Tuning a nanobody against an ACT domain-containing protein

The target is an ACT domain-containing protein from Spirosomataceae: MSATHLTEHWLQTVYQVVGQERLAFVSDIAQAIQQDETCRLADLHFETDGVQVRGRLTIRTLDARHLFDIPRRLRAVRGVVSVKKV

The starting nanobody, numbered sequentially along its chain: QVQLQESGGGLVQAGGSLRLSCAASGQISILVLVGWFRQAPGKEREFVALIIAEDGDDYYADSVQGRFTISRDNAETTVYLQMNSLKPEDTAVYYCAAARRPGPLKASSYDYWGQGTQVTVSS

This is the structural model for those sequences.
């Protein structure tokens, strides 16, 4: 139960993303979420070893359409190797 | 058309476990997600869990995360809800529901419903 009394039902989902390091990779990943009133990027953590970028995104959603759309949009970002729901 | 039949409800002591089943029949290939809702007396139906038909990915309401698990059989015609660490506030009629299209996490987004199975958790 949220601290707000008239809470909407938000789902929380975590995605693990691996991709090739390049300029703006993490920025492009964040843009692919397309935040709005039904979809929020709650946390983003990425690390790089100079060749690969690996990380996690925490997403909160109110609409099940996002459960279909977000993995698809993430996989379409140039350089993404894998996207897995945790 | 699609028919959903729940089973497995009953009386259980707090801290206990219960497994609900939802048998789906008919034109089930048109379903994109199957989920569980529950309704306590005097309250609206609330979302509990859903499973995506295509890949089996599972999702949960915050109130049951870590305690409940949604899954399905190998034939993908029965969906289960494993409920562990049950609390008195889990007492409700549990409904299986299915949708042809994804939408808001509300009862109005679901096209097909079972008749419900009662779960009562005693303290």
């Amino acid at each position: 139960m949220s601290a707000t009394h008239l809470t909407e039902h938000w789902l929380q989902t975590v995605y693990q993303v691996v991709g090739q390091e390049r300029l703006a990779f993490v920025s492009d990943i964040a843009q692919a979420i397309q935040q709005d009133e039904t979809c929020r990027l709650a946390d983003l953590h990425f690390e790089t070893d100079g060749v690969q970028v690996r990380g996690r995104l925490t997403i909160r959603t109110l609409d099940a359409r996002h459960l279909f759309d977000i993995p698809r949009r993430l996989r379409a970002v140039r350089g993404v190797v894998s996207v897995k729901k945790v | 058309q699609v028919q959903l039949q729940e089973s497995g409800g009953g009386l259980v002591q707090a801290g206990g476990s219960l497994r609900l089943s939802c048998a789906a029949s008919g034109q089930i290939s048109i379903l994109v997600l199957v989920g569980w809702f529950r309704q306590a007396p005097g309250k609206e139906r609330e979302f509990v869990a859903l499973i995506i038909a295509e890949d089996g990915d599972d999702y949960y309401a915050d109130s049951v995360q870590g305690r409940f698990t949604i899954s399905r059989d190998n034939a993908e015609t029965t969906v289960y809800l494993q409920m562990n660490s049950l609390k008195p506030e889990d007492t409700a009629v549990y409904y299986c529901a299915a949708a042809r299209r994804p939408g808001p996490l509300k009862a109005s987004s679901y096209d097909y419903w079972g008749q419900g199975t009662q779960v009562t958790v005693s303290s």

All structures and binding effects here are computed, and it would take experiments to confirm them.

Q: The binder's Tyr59, in CDR2, lies against the target's Leu11, Thr13, Leu67 and Lys85. Its Pro102, in CDR3, meets target Ala64, Arg65 and Phe68. True or false: Y59F with P102Y strengthens binding.

A: True, predicted binding improves, and this becomes the current lead. Both new residues keep the old partners. Phenylalanine may suit the leucines, while tyrosine offers Phe68 a broad aromatic face, though the step cannot separate these effects. Elsewhere, binder Leu33, Ile52 and Glu54 gain contact with target Ala64, Leu67 and Phe68, respectively. Binder Val32 leaves Phe68, Pro104 eases off target Asp63, and Asp62 loses a salt bridge to target Arg60.

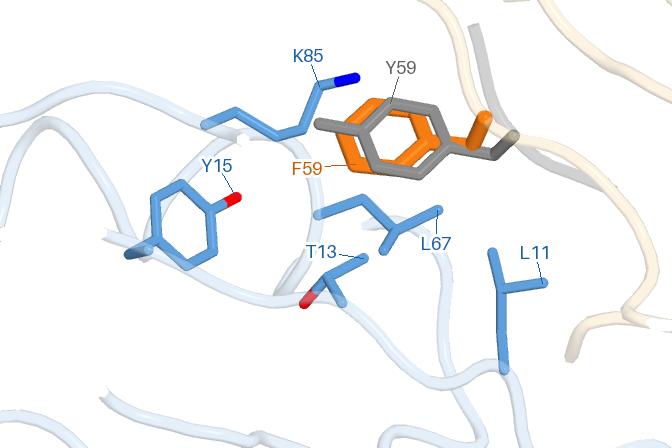
Y59F beside target Leu11, Thr13, Tyr15, Leu67 and Lys85, with the old side chain gray, the new one orange and the target's residues blue. These views use one predicted model apiece and draw its polar contacts as dashes; the text goes by what most predictions agree on, which may be fewer bonds.

Q: The binder's Leu50, in CDR2, rests on the target's Leu67. Where does L50R land relative to the current lead?

A: Far below it, with no dependable bound structure predicted. The likely trouble is that a long, charged side chain replaces a hydrophobic one, and Leu67 cannot compensate for burying a charge.

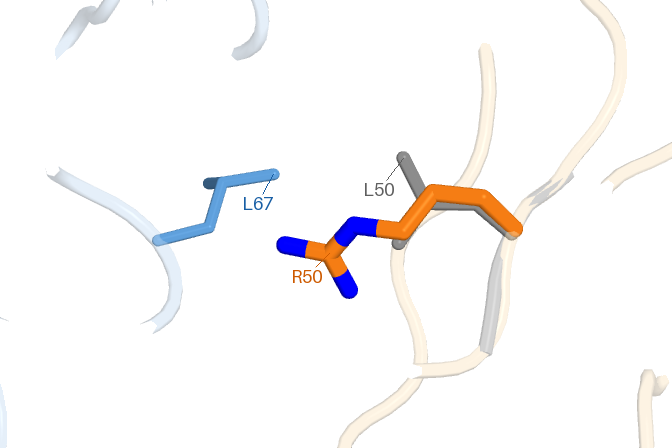
L50R laid onto the earlier design's pose, next to target Leu67.

Q: In CDR3, binder Tyr102 covers target Ala64, Arg65 and Phe68, and Gly103 makes a backbone-to-backbone hydrogen bond with Ala64. Can Y102D with G103M be regarded as beneficial?

A: No, it is predicted to be highly detrimental, and the binder cannot be placed reliably. Aspartate gives up the aromatic surface, and methionine adds bulk where the two backbones meet. Either could be responsible.

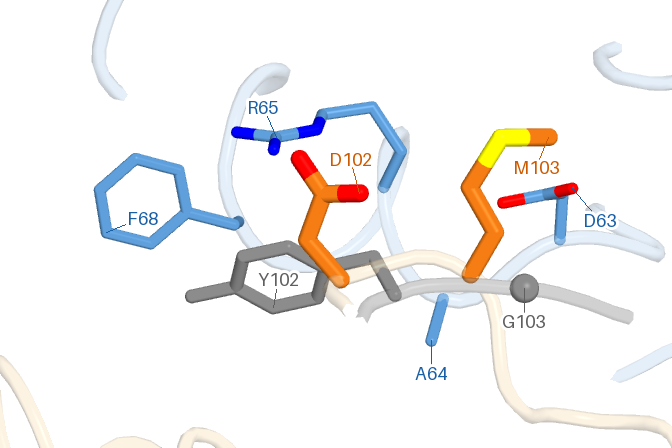
Y102D and G103M laid onto the earlier design's pose, with target Asp63, Ala64, Arg65 and Phe68.

Q: The binder's Ile28 and Val32, in CDR1, have no lasting contact with the target in the current lead. With I28T and V32A, is binding tightened or loosened?

A: Tightened considerably, going by the prediction, and both changes carry forward. Neither new residue engages the target, and binder Asp57 loses some packing against target Lys85, so the contacts don't explain the gain. Smaller, less hydrophobic side chains may help the loop settle.

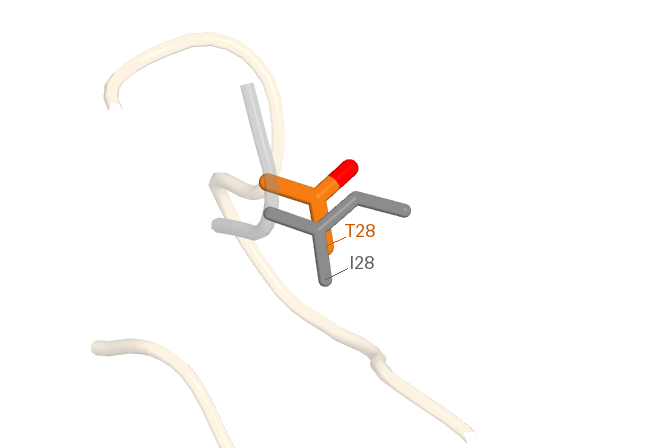
I28T, with no target residue close enough to be drawn.

Q: Binder Phe59 sits against target Leu11, Thr13, Leu67 and Lys85, while Lys106, in the binder's CDR3, has no steady partner. Would F59M with K106T be expected to raise or lower binding?

A: Lower it, most likely by a lot. Met59 keeps Leu11 and Leu67 and reaches target Thr61, but lets go of Thr13 and Lys85. Thr106 stays out of contact. Binder Asp57 trades its salt bridge with Lys85 for contact with Leu67, while binder Leu50 leaves Leu67 and Leu33 leaves target Ala64. A flat ring may support this patch better than a flexible chain, although K106T could contribute.

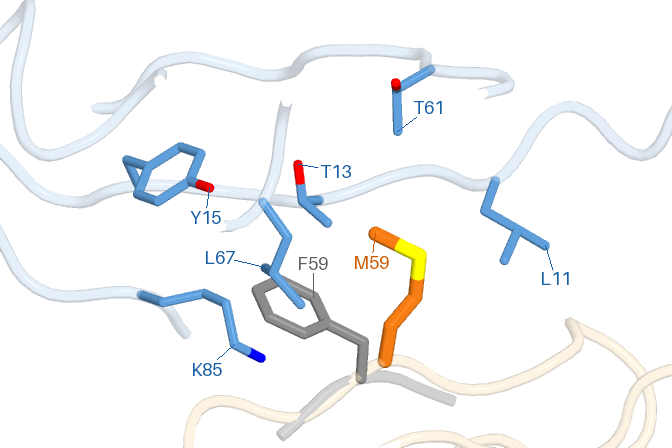
F59M among target Leu11, Thr13, Tyr15, Thr61, Leu67 and Lys85.

Q: The binder's Ser109, in CDR3, makes no regular contact with the target. After S109G, how well does this nanobody bind?

A: Better than before, the prediction says, so this is now the current lead. Gly109 is also clear of the target, and binder Leu33 loosens its contact with target Ala64. Nothing there accounts for the improvement. Perhaps glycine's backbone freedom lets CDR3 take a more comfortable shape.

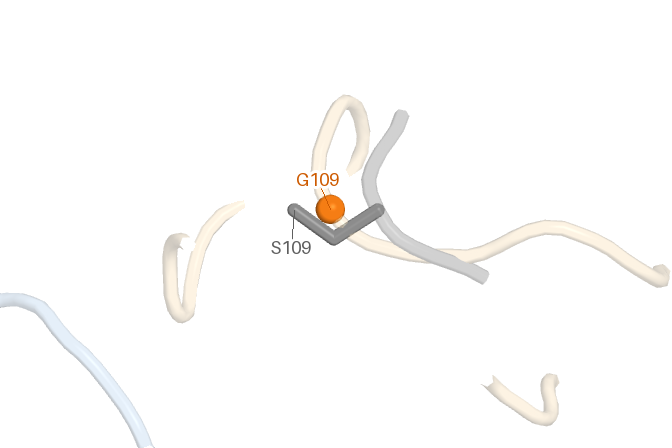
S109G, with no target residue near enough to show.

Q: Binder Asp55, in CDR2, forms a salt bridge with target Arg72. Binder Leu105, in CDR3, nestles among target Leu11, Thr61, Leu62, Asp63, Ala64 and Leu67, with a backbone hydrogen bond to Leu62. True or false: D55E with L105R strengthens binding.

A: False; predicted binding gets much weaker, and no convincing complex emerges. D55E preserves the charge, whereas L105R puts one into a largely hydrophobic pocket. That makes arginine the likelier culprit, without clearing the longer glutamate.

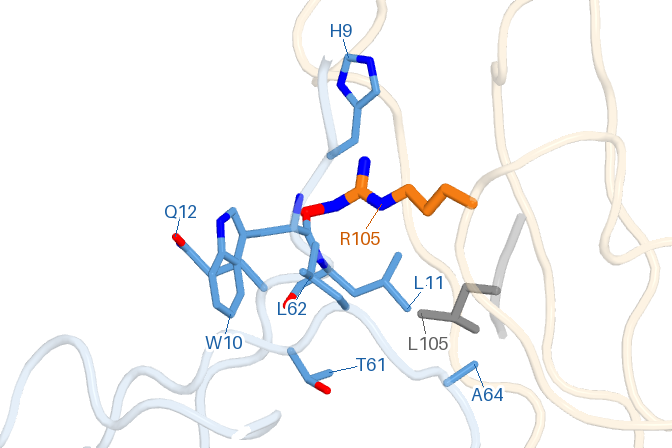
L105R with target His9, Trp10, Leu11, Gln12, Thr61, Leu62 and Ala64.

Q: The binder's Glu54, in CDR2, leans on the target's Phe68, and its Pro104, in CDR3, just grazes target Leu62 and Asp63. Where does E54F with P104R land relative to the current lead?

A: Well below it in the prediction, with the binder's position left uncertain. A ring beside Phe68 and a positive charge near Asp63 both sound reasonable, but the ring may not fit, and losing proline may unsettle the loop.

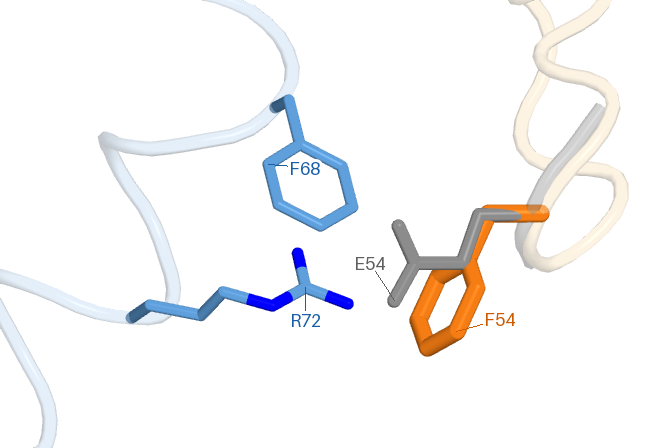
E54F laid onto the earlier design's pose, near target Phe68 and Arg72.

Q: Binder Asp57, in CDR2, pairs with the charge of target Lys85, and binder Tyr102 lies over target Ala64, Arg65 and Phe68. Can D57S with Y102R be considered helpful?

A: No, it is computed to be very harmful, leaving no trustworthy binding arrangement. Serine cannot form the salt bridge, and arginine brings a positive charge toward Arg65 in place of an aromatic ring. Both are plausible causes.

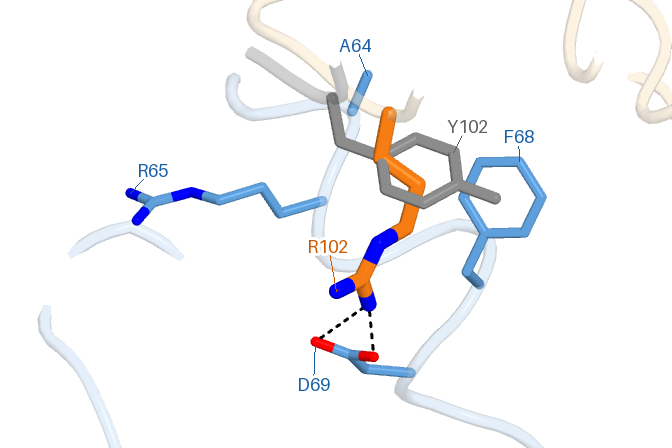
Y102R beside target Ala64, Arg65, Phe68 and Asp69.

Q: Binder Pro104 only brushes target Leu62 and Asp63. With P104K alone, is binding tightened or loosened?

A: Loosened, by the look of the model. Lys104 brushes the same residues and gains no salt bridge with Asp63. Proline's value may lie in stiffening the backbone between binder Gly103 and Leu105, which would also fit the result with arginine here.

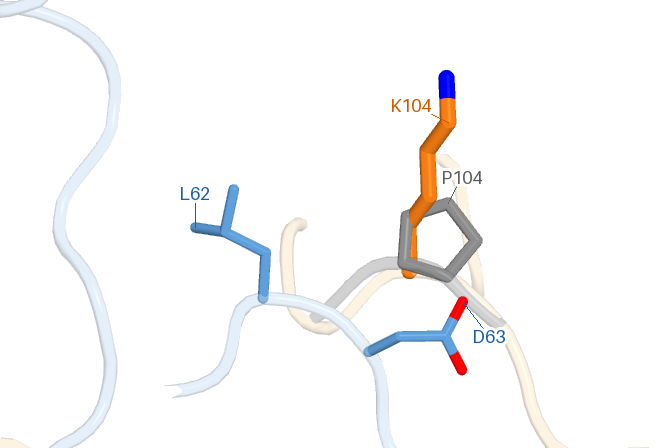
P104K next to target Leu62 and Asp63.

Q: Binder Glu54 contacts target Phe68, and binder Gly103 hydrogen-bonds to the backbone of target Ala64. Would E54W with G103Y be expected to raise or lower binding?

A: Lower it sharply, most likely, and the model finds no settled way to dock the binder. Two large rings may crowd the interface. Both positions have appeared in earlier unfavorable pairs, so the blame cannot be assigned.

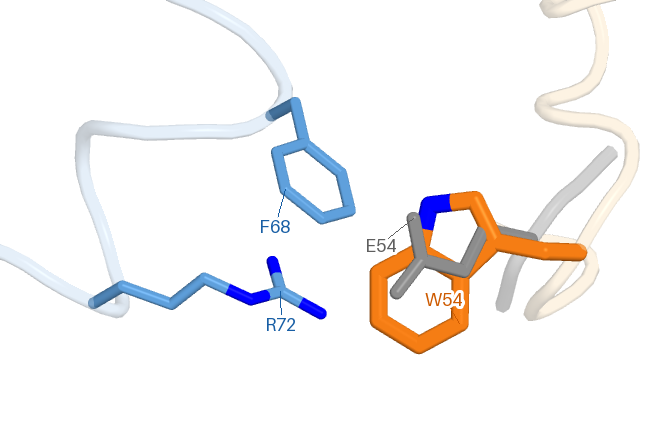
E54W laid onto the earlier design's pose, with target Phe68 and Arg72.

Q: The binder's Glu54 touches target Phe68, and its Asp57 bridges to target Lys85. After E54K and D57H, how well does it bind?

A: Probably less well than before, according to the prediction. Lys54 still lies against Phe68, but His57 finds no steady partner, and binder Asp58 also loses its salt bridge to Lys85. The lost charge pairing is a likely cause, and Lys54 may additionally be unwelcome near target Arg72.

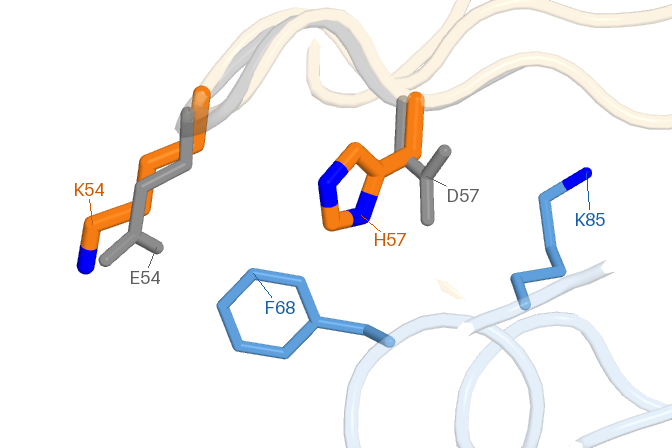
E54K and D57H with target Phe68 and Lys85.

Q: Binder Glu54 rests its side chain against target Phe68. True or false: E54S on its own strengthens binding.

A: False; modelled binding gets weaker. Ser54 hardly reaches Phe68. This isolates the position and suggests that glutamate's length, and possibly its charge, is useful. Reach alone may not suffice, since the variants carrying lysine or large rings also fell behind, albeit alongside other changes.

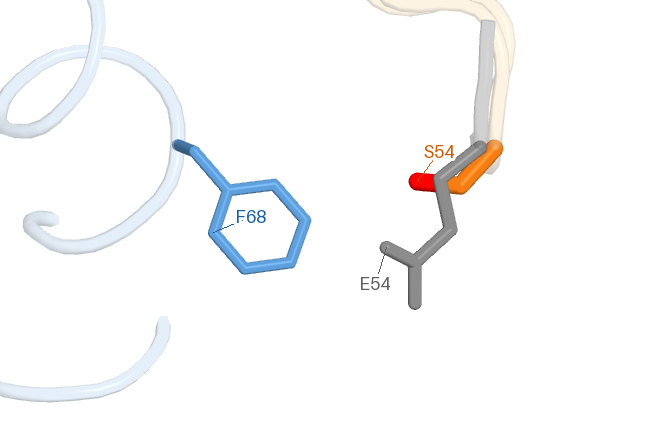
E54S beside target Phe68.

Q: Binder Leu105 fills the hollow lined by target Leu11, Thr61, Leu62, Asp63, Ala64 and Leu67, and bonds to Leu62 through its backbone. Where does L105S land relative to the current lead?

A: Far below it, and the predicted complex is no longer credible. Serine could in principle make the same backbone bond, so the loss points to the side chain. Together with the arginine variant, it suggests that this pocket needs hydrophobic bulk.

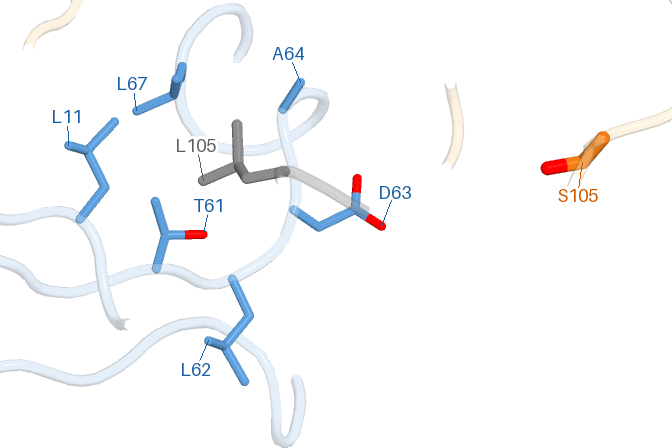
L105S laid onto the earlier design's pose, among target Leu11, Thr61, Leu62, Asp63, Ala64 and Leu67.

Q: Binder Glu54 meets target Phe68, while binder Gly103 holds the backbone of target Ala64. Can E54D with G103D be regarded as beneficial?

A: No, it is expected to be strongly detrimental, with no reliable placement on the target. Asp54 keeps the charge but shortens the reach. Asp103 adds a side chain at a close backbone contact, along with a negative charge near target Asp63. Either may matter.

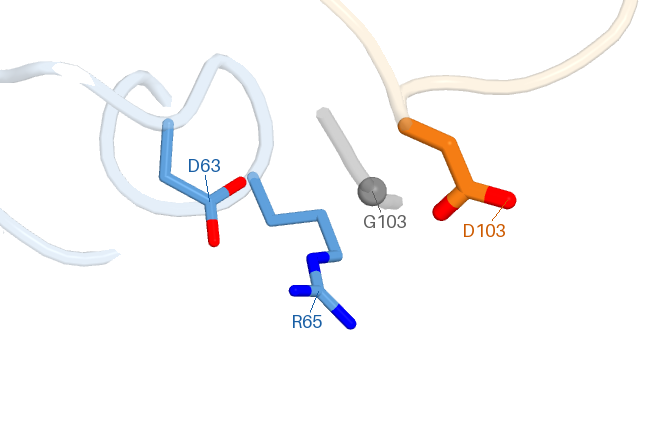
G103D near target Asp63 and Arg65.

Q: The binder's Leu33, in CDR1, skims target Ala64, the same residue to which binder Gly103 hydrogen-bonds. With L33M and G103F, is binding tightened or loosened?

A: Greatly loosened, it appears from the prediction, which yields no well-defined complex. Methionine is a mild substitution at a marginal contact, so suspicion falls on Phe103. Every replacement of Gly103 has fared badly, suggesting a need for glycine's small size or flexibility, though none was tested alone.

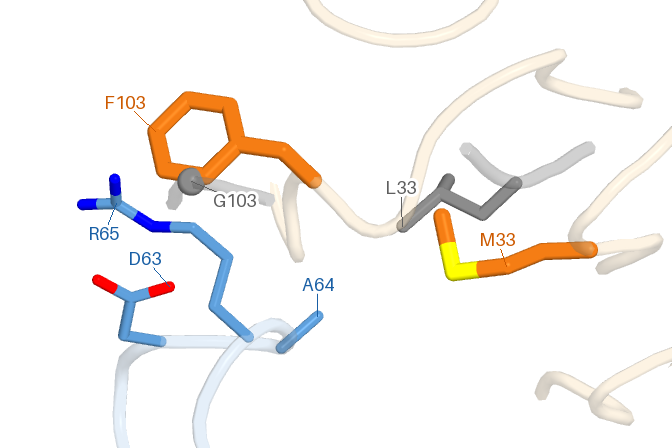
G103F and L33M with target Asp63, Ala64 and Arg65.

The best design overall comes from the S109G step and carries I28T, V32A, Y59F, P102Y and S109G. It is predicted to bind far better than the starting nanobody, with a confidently modelled interface.

Its sequence is: QVQLQESGGGLVQAGGSLRLSCAASGQTSILALVGWFRQAPGKEREFVALIIAEDGDDFYADSVQGRFTISRDNAETTVYLQMNSLKPEDTAVYYCAAARRYGPLKASGYDYWGQGTQVTVSS

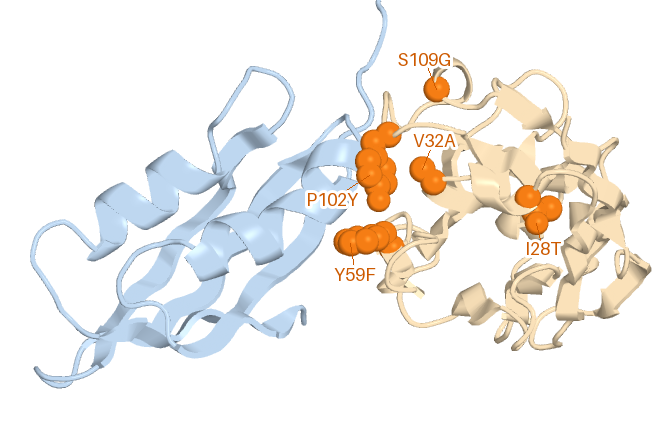
The whole final complex, with the target pale blue, the binder pale orange and the side chains that differ from the start as orange spheres.

So what does this target want? The predictions favor a hydrophobic center: binder Leu105 in the pocket between target Leu11, Leu62, Ala64 and Leu67, binder Leu50 against Leu67, and framework Phe47 against Leu11. They favor aromatic rings at binder position 59, over target Thr13, Leu67 and Lys85, and at 102, over target Ala64, Arg65 and Phe68. Binder Ile52 and Glu54 also cover Phe68.

Around that center, the models favor acidic binder residues, with Asp55 facing target Arg72 and Asp57 and Asp58 facing target Lys85. They also favor keeping Gly103 and Pro104 in the CDR3 stretch that hydrogen-bonds to the backbone of target Ala64 and Leu62. Away from the contacts, smaller residues at binder positions 28 and 32, taken together, and glycine at 109 are preferred for reasons that remain unclear.

The predictions argue against charge at binder position 50, a small polar or charged residue at 105, and replacing Glu54 with serine or Pro104 with lysine. On the weaker evidence of paired changes, they also discourage losing the rings at 59 and 102, removing the acid at 57, or adding any side chain at 103.